A tyrosine in a loop of the target, Killer protein from Pseudomonadota, lay near the middle of a site bordered by arginines, a lysine and a hydrophobic helical patch. The binder was an antibody Fv, numbered here sequentially along each chain. All structures were models, and every statement about binding was a prediction drawn from them rather than a measurement.

Target sequence: MIKKFRHKGLKRFFDDPRYTDKRGISAIIADRLIVILDALDTIEKAEEMDIVGLYFHGLKGQRKGEYSVRVTGNWRITWRMDGNDVIDLNLEDYH

Starting antibody: VH: QVQLQQSGTELKKPGASVKISCKATGYTYIFLAIEWIKQRPGHGLEWIGEIYLRDGITNYNENFKGKATFTANTSSNTVYMQLSSLTSEDSAVYYCAREGGGIPFAYWGQGTLVTVSA VL: DIVMTQSQKFMSTSVGDRVSVTCKASQNVEDELAWYQEKPGQSPKTLIYSADDRASGVPDRFTGSASGTDFTLTITNVQSEDLAEYFCQQLFNLPFTFGGGTKLEIK

A model of the two together, with the target as the first chain:
Amino acid sequence: MIKKFRHKGLKRFFDDPRYTDKRGISAIIADRLIVILDALDTIEKAEEMDIVGLYFHGLKGQRKGEYSVRVTGNWRITWRMDGNDVIDLNLEDYH
Amino acid sequence: QVQLQQSGTELKKPGASVKISCKATGYTYIFLAIEWIKQRPGHGLEWIGEIYLRDGITNYNENFKGKATFTANTSSNTVYMQLSSLTSEDSAVYYCAREGGGIPFAYWGQGTLVTVSA
Amino acid sequence: DIVMTQSQKFMSTSVGDRVSVTCKASQNVEDELAWYQEKPGQSPKTLIYSADDRASGVPDRFTGSASGTDFTLTITNVQSEDLAEYFCQQLFNLPFTFGGGTKLEIK
């Protein structure tokens, strides 16, 4: 289950039962975010996000212990695992 | 295994256009993007852009905006790249590629040679 | 755009040697760096991704490493089939730019 967010806009988007509060979210990635967030809320292990097209991988160096998937081009979702829960969930813009 | 099948060699005159296909055989994926790459002799590899099969979202290298246009037919797992207003600088091998198992550009098409000559 | 610089266009080595191909990014790309091998007459093949992870089926004599914006592909015990051009690519920020390539010749 997703327990903690690092990104306020992503948290508002996830917490809205209709996914309509897009403040701080690019509208062009919103539909992809819904699918990714729903998947993240159901996983028990990070490796379950190893879905073709998402570029699932673990981060390195000072970010060791974080995981990443690619939303589109410059956009990433990153998180850590605490047991079976998703924490530190962030939406990163690599512009 | 997974194959990316590209359309064949093209001989074109300056000012024409060309449309290259790339068919991903094997299976369909919701999140899949197809990458397009240009290779000219002596100029290495150049990323043209990408198209996402499910929703048709595109990202173009600015150097190719107005030159390249991507489209997709999701029912056939096929993407297309159209190159417009061809010049001799468009003479190259064009590749499509995709991710596999978290490995970027894990699968490459065989390449499509485009030759532009008067 | 992020410029990826491979300062050596040509390198020559012998079977059994150790060789290092270098690539420098014009800004921080974290670990979003891949290495490709293009053998004559073949499409490119991913060797290394995420700076130091080997792609499936790549021999362990191919090793990626990073220091800041400096990236290195090291080939130990060079084999005759390693005759190829090697490219780096950053996958951090659009456009996903490639290095200019390094042709490795085997004596």

In the starting model, that tyrosine, target Tyr55, packed against heavy-chain Glu99 and Pro104. Heavy-chain Phe31 covered the helical patch, and acidic residues of both chains paired with the target's basic side chains. Each mutant was compared with the parent sequence, meaning the best design at that point.

Heavy-chain Y29M was predicted to make the antibody bind no differently. In CDR-H1, methionine packed against target Val52 as tyrosine had, suggesting that this hydrophobic contact did not require an aromatic ring. Tyr29 was retained.

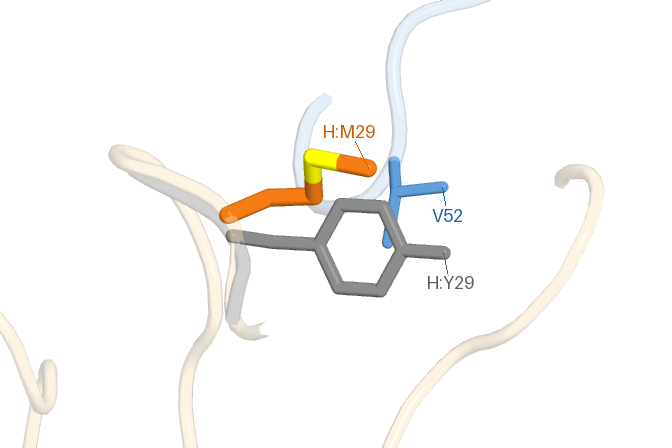
Heavy-chain Y29M beside target Val52, with the old side chain in gray, the new one in orange and target residues in blue. Each close-up shows one of several predicted models, with close polar atoms joined by dashes; the text follows the consensus of the predictions, so the two can differ.

With heavy-chain G102I, predicted affinity worsened sharply. The CDR-H3 glycine had only grazed target Asp50, Tyr55 and Phe56, and the mutant could not be placed on the target with confidence. A branched side chain may have lacked room or disfavored a backbone conformation open to glycine, but no reliable contacts were available to test either idea. Gly102 stayed.

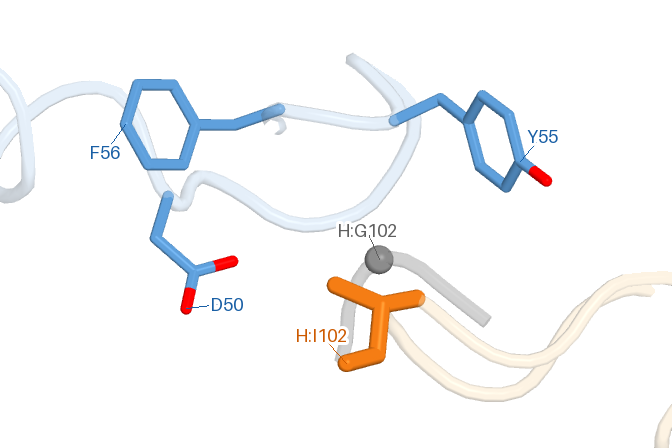
Heavy-chain G102I with target Asp50, Tyr55 and Phe56.

The computed verdict on light-chain N93Y was essentially unchanged binding. Asparagine in CDR-L3 had made marginal contact with target Asn74, Tyr94 and His95, whereas tyrosine packed against all three. Elsewhere, heavy-chain Glu50 gained a salt bridge to target Arg70, while backbone hydrogen bonds to target Arg32 and Arg70 were lost. Gains and losses may have offset each other, and the substitution was not adopted.

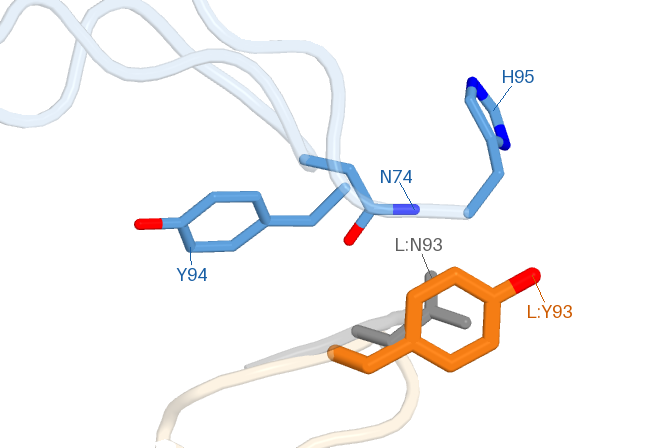
Light-chain N93Y with target Asn74, Tyr94 and His95.

Heavy-chain P104V fell far short of the parent sequence in predicted binding. Valine still packed against target Tyr55, but heavy-chain Phe31 lost contacts with target Arg32 and Ile51, and a few new contacts formed elsewhere. Proline was retained; its ring probably supplied a shape or a restraint on CDR-H3 that another small hydrophobic residue could not.

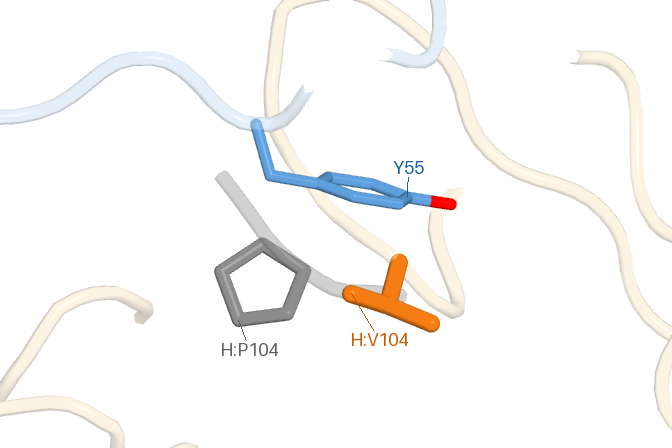
Heavy-chain P104V beside target Tyr55.

The combination heavy-chain G101S + light-chain F92H was predicted to help binding. Serine, like glycine, lay at the margin of target Asp50. Histidine preserved phenylalanine's packing against target Tyr94 and its backbone hydrogen bond to target Arg76. Both residues were more polar than their predecessors, but the contacts did not explain the gain, and this comparison could not assign it to either. The double mutant became the parent sequence.

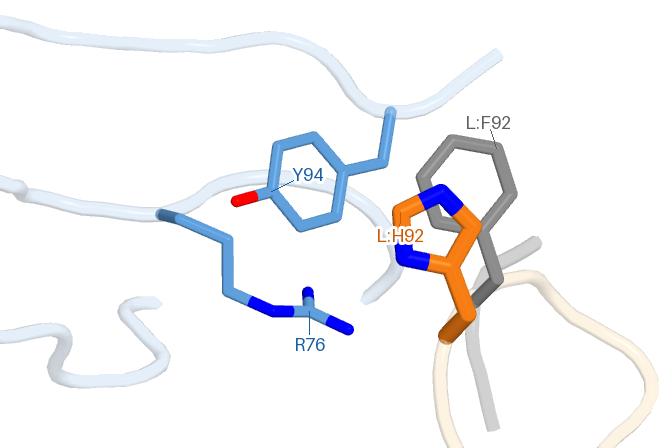
Light-chain F92H with target Arg76 and Tyr94.

The next mutant carried heavy-chain Y52F, which left modelled binding about the same. In CDR-H2, phenylalanine kept the packing against target Arg32 and Thr72 but lacked the hydroxyl that had hydrogen-bonded to target Arg70. The ring therefore appeared to matter more than the hydroxyl. Tyr52 remained in place.

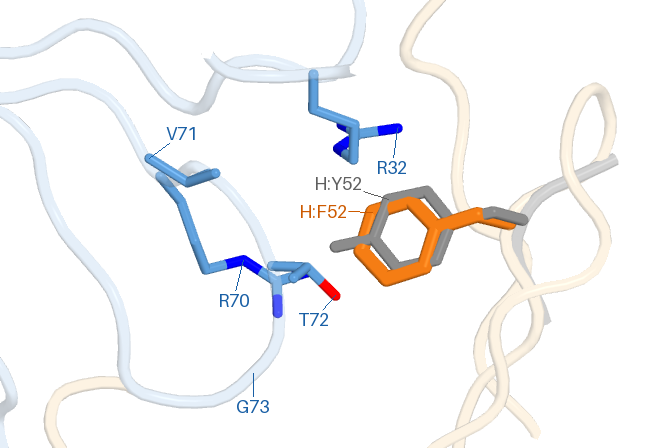
Heavy-chain Y52F with target Arg32, Arg70, Val71, Thr72 and Gly73.

Heavy-chain S101G + light-chain N93R made no appreciable difference to predicted binding. The restored glycine remained in slight contact with target Asp50, while arginine packed against target Tyr94 and His95, which asparagine had only brushed. Either both substitutions were neutral or their effects cancelled. Neither was carried forward from this mutant.

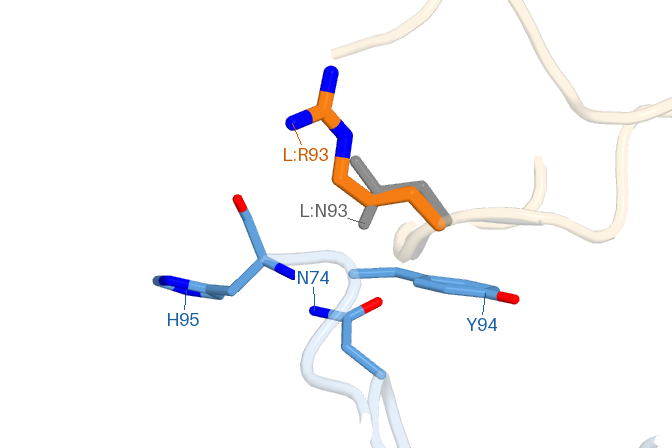
Light-chain N93R with target Asn74, Tyr94 and His95.

For heavy-chain Y29W, computed affinity worsened. Tyrosine had packed only against target Val52, whereas tryptophan also reached target Val35, Ile51 and Leu54 and hydrogen-bonded to the Val52 backbone. These added contacts did not account for the decline. Since methionine had been tolerated, the bulky indole may have imposed strain, and the substitution was dropped.

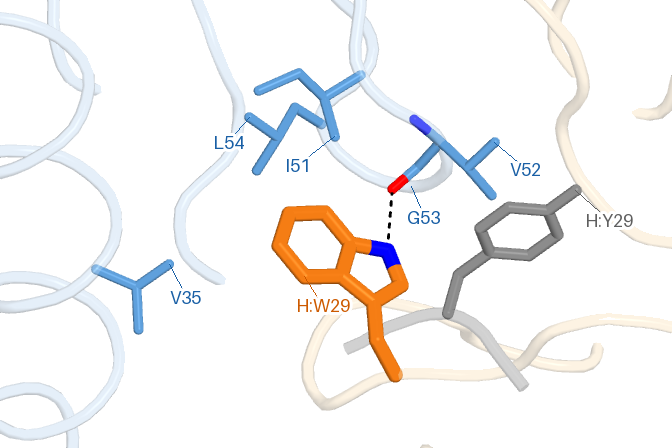
Heavy-chain Y29W with target Val35, Ile51, Val52, Gly53 and Leu54.

The verdict on heavy-chain Y52R was greatly reduced predicted binding. Arginine lost tyrosine's packing against target Thr72 and its hydrogen bond to target Arg70, and it placed a positive charge next to target Arg32. Phenylalanine had given up the same hydrogen bond without penalty, so repulsion and loss of the ring were the likelier causes. The parent sequence was kept.

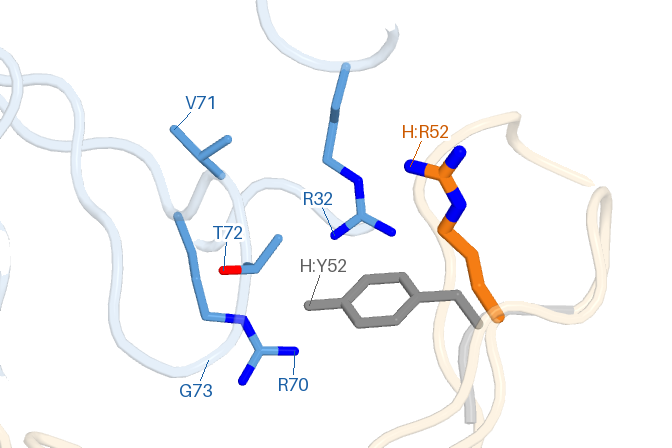
Heavy-chain Y52R with target Arg32, Arg70, Val71, Thr72 and Gly73.

Light-chain N93R alone outperformed the parent sequence in predicted binding. Arginine again turned asparagine's marginal contacts into packing against target Tyr94 and His95. Tyrosine had also packed there without benefit, so the advantage may have come from arginine's flexibility or its charge near the target's aromatic C-terminal end. The substitution was adopted. Because it had been neutral when paired with heavy-chain S101G, Ser101 also appeared to contribute, at least alongside Arg93.

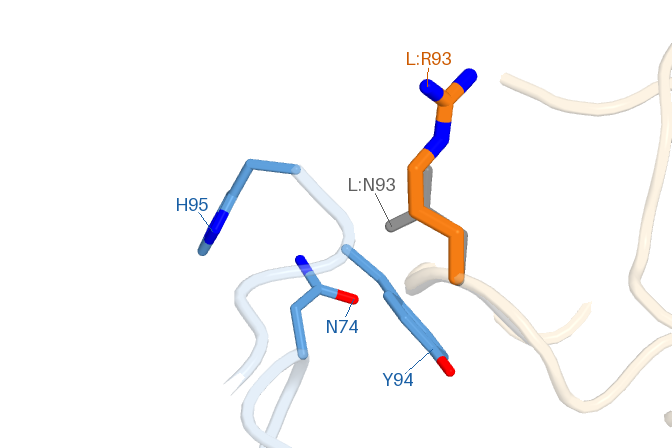
Light-chain N93R with target Asn74, Tyr94 and His95.

The light-chain L94R change was predicted to hurt binding severely. Leucine in CDR-L3 had packed against target Gly73 and Asn74. Arginine kept the Gly73 contact and the backbone hydrogen bond to Asn74, but brought its charge close to target Arg70. That residue lost salt bridges with heavy-chain Glu35 and Glu50 and its hydrogen bond with heavy-chain Tyr52. New light-chain salt bridges to target Arg76 apparently could not compensate, and Leu94 was retained.

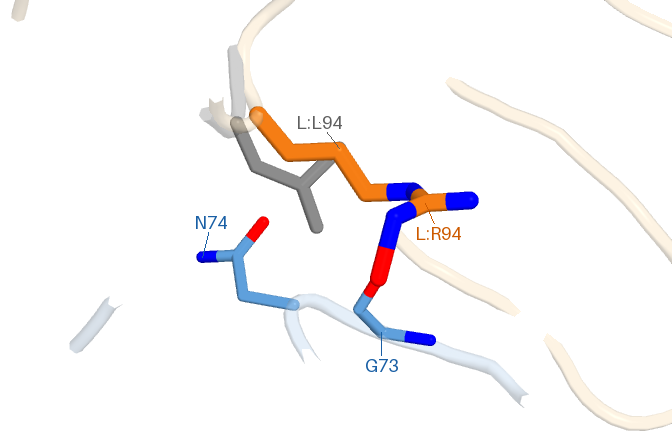
Light-chain L94R with target Gly73 and Asn74.

The next mutant carried light-chain E30L, which improved modelled binding. The CDR-L1 glutamate had formed a salt bridge with target Arg63, whereas leucine packed against both Arg63 and target Tyr94. Light-chain Leu91 also gained packing on target Tyr55, and heavy-chain Ile57 on target Arg32. Salt bridges can yield little net benefit when they compete with water, so nonpolar contact may have been worth more here. This mutant became the parent sequence.

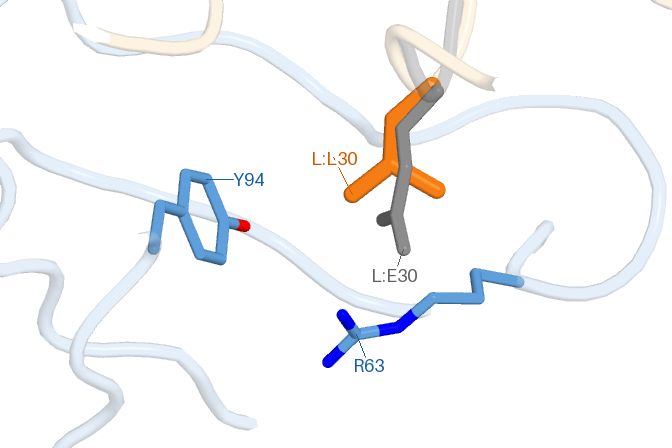
Light-chain E30L with target Arg63 and Tyr94.

Light-chain E32R was predicted to make the antibody bind worse. Both glutamate and arginine packed against and hydrogen-bonded to target His57, but the heavy chain lost contacts with target Arg32, Thr72 and the Tyr55 backbone, while other hydrogen bonds formed. Glu32 had paired with target Arg70 and Arg76 in the starting model, so the charge reversal was probably unsuited to these basic surroundings. It was not adopted.

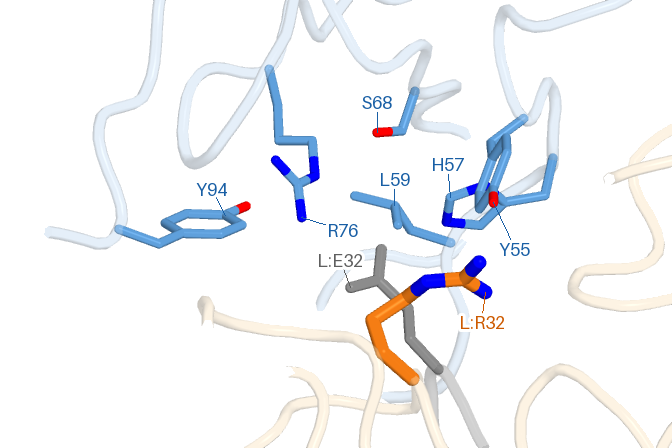
Light-chain E32R with target Tyr55, His57, Leu59, Ser68, Arg76 and Tyr94.

With heavy-chain P104S + light-chain H92Y, expected affinity worsened markedly. Serine scarcely reached target Tyr55, against which proline had packed, while tyrosine reproduced histidine's contacts with target Arg76 and Tyr94. Heavy-chain Ile103 moved into contact with target Tyr55, and heavy-chain Glu50 and Tyr52 lost their bonds to target Arg70. The result was consistent with the earlier cost of replacing Pro104, although the two substitutions were not separated. Both were discarded.

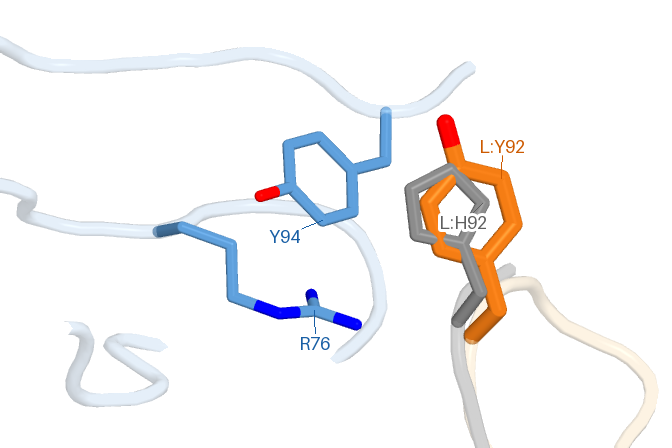
Light-chain H92Y with target Arg76 and Tyr94.

The computed verdict on light-chain F96W was little change in binding. Both aromatic rings packed against target Arg70 from CDR-L3. Light-chain Glu32 regained a salt bridge to target Arg76, while the heavy chain lost some packing on target Arg32 and Tyr55. The larger ring seemed to offer no net advantage, and Phe96 stayed.

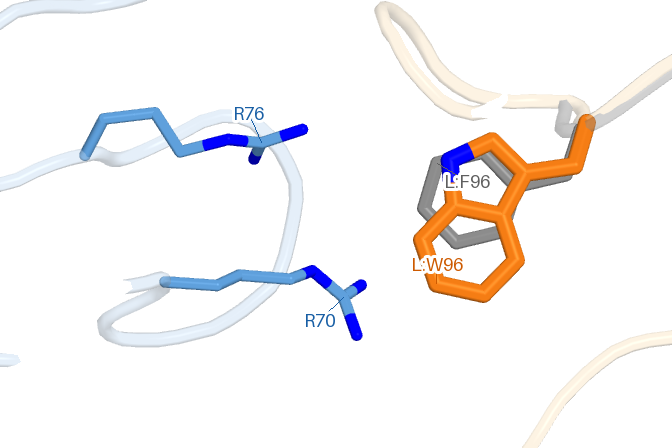
Light-chain F96W with target Arg70 and Arg76.

The best design overall combined heavy-chain G101S with light-chain E30L + F92H + N93R. It was predicted to bind far better than the starting antibody, and its interface was modelled with confidence.

Final antibody: VH: QVQLQQSGTELKKPGASVKISCKATGYTYIFLAIEWIKQRPGHGLEWIGEIYLRDGITNYNENFKGKATFTANTSSNTVYMQLSSLTSEDSAVYYCAREGSGIPFAYWGQGTLVTVSA VL: DIVMTQSQKFMSTSVGDRVSVTCKASQNVLDELAWYQEKPGQSPKTLIYSADDRASGVPDRFTGSASGTDFTLTITNVQSEDLAEYFCQQLHRLPFTFGGGTKLEIK

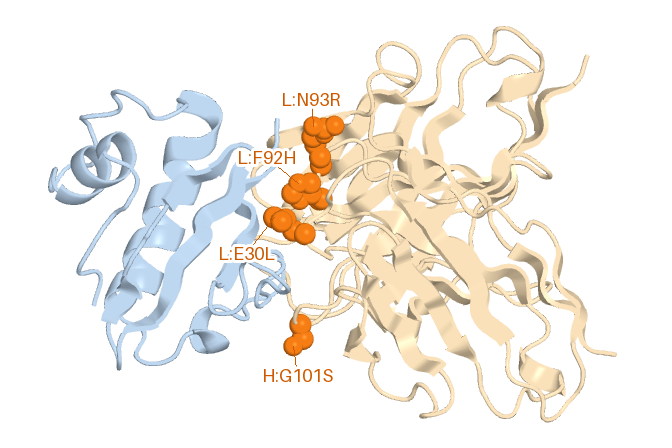
The final complex, with the target in pale blue, the antibody in pale orange and side chains that differ from the start as orange spheres.

Taken together, the predictions favored a compact CDR-H3 against the target loop bearing Asp50 and Tyr55. This meant heavy-chain Pro104 on Tyr55, with Ser101 and the Gly102 backbone hydrogen-bonded to Asp50 in the final model. Around target Arg63, Tyr94 and His95, they favored light-chain leucine at position 30 and arginine at 93, with histidine at 92 accepted but never tested alone. Near target Arg32 and Arg70, they supported an aromatic ring at heavy-chain 52 and light-chain 96, leucine at light-chain 94 and glutamate at light-chain 32. Heavy-chain Phe31 on the helical patch and the acidic partners of target Arg32, Lys60 and Arg70 in CDR-H2 and CDR-L2 completed the interface, but were not varied.

The predictions disfavored arginine at heavy-chain 52 or light-chain 32 and 94, all near the target's own arginines. They also argued against replacing heavy-chain Gly102 or Pro104, and against tryptophan at heavy-chain 29, where tyrosine or methionine sufficed.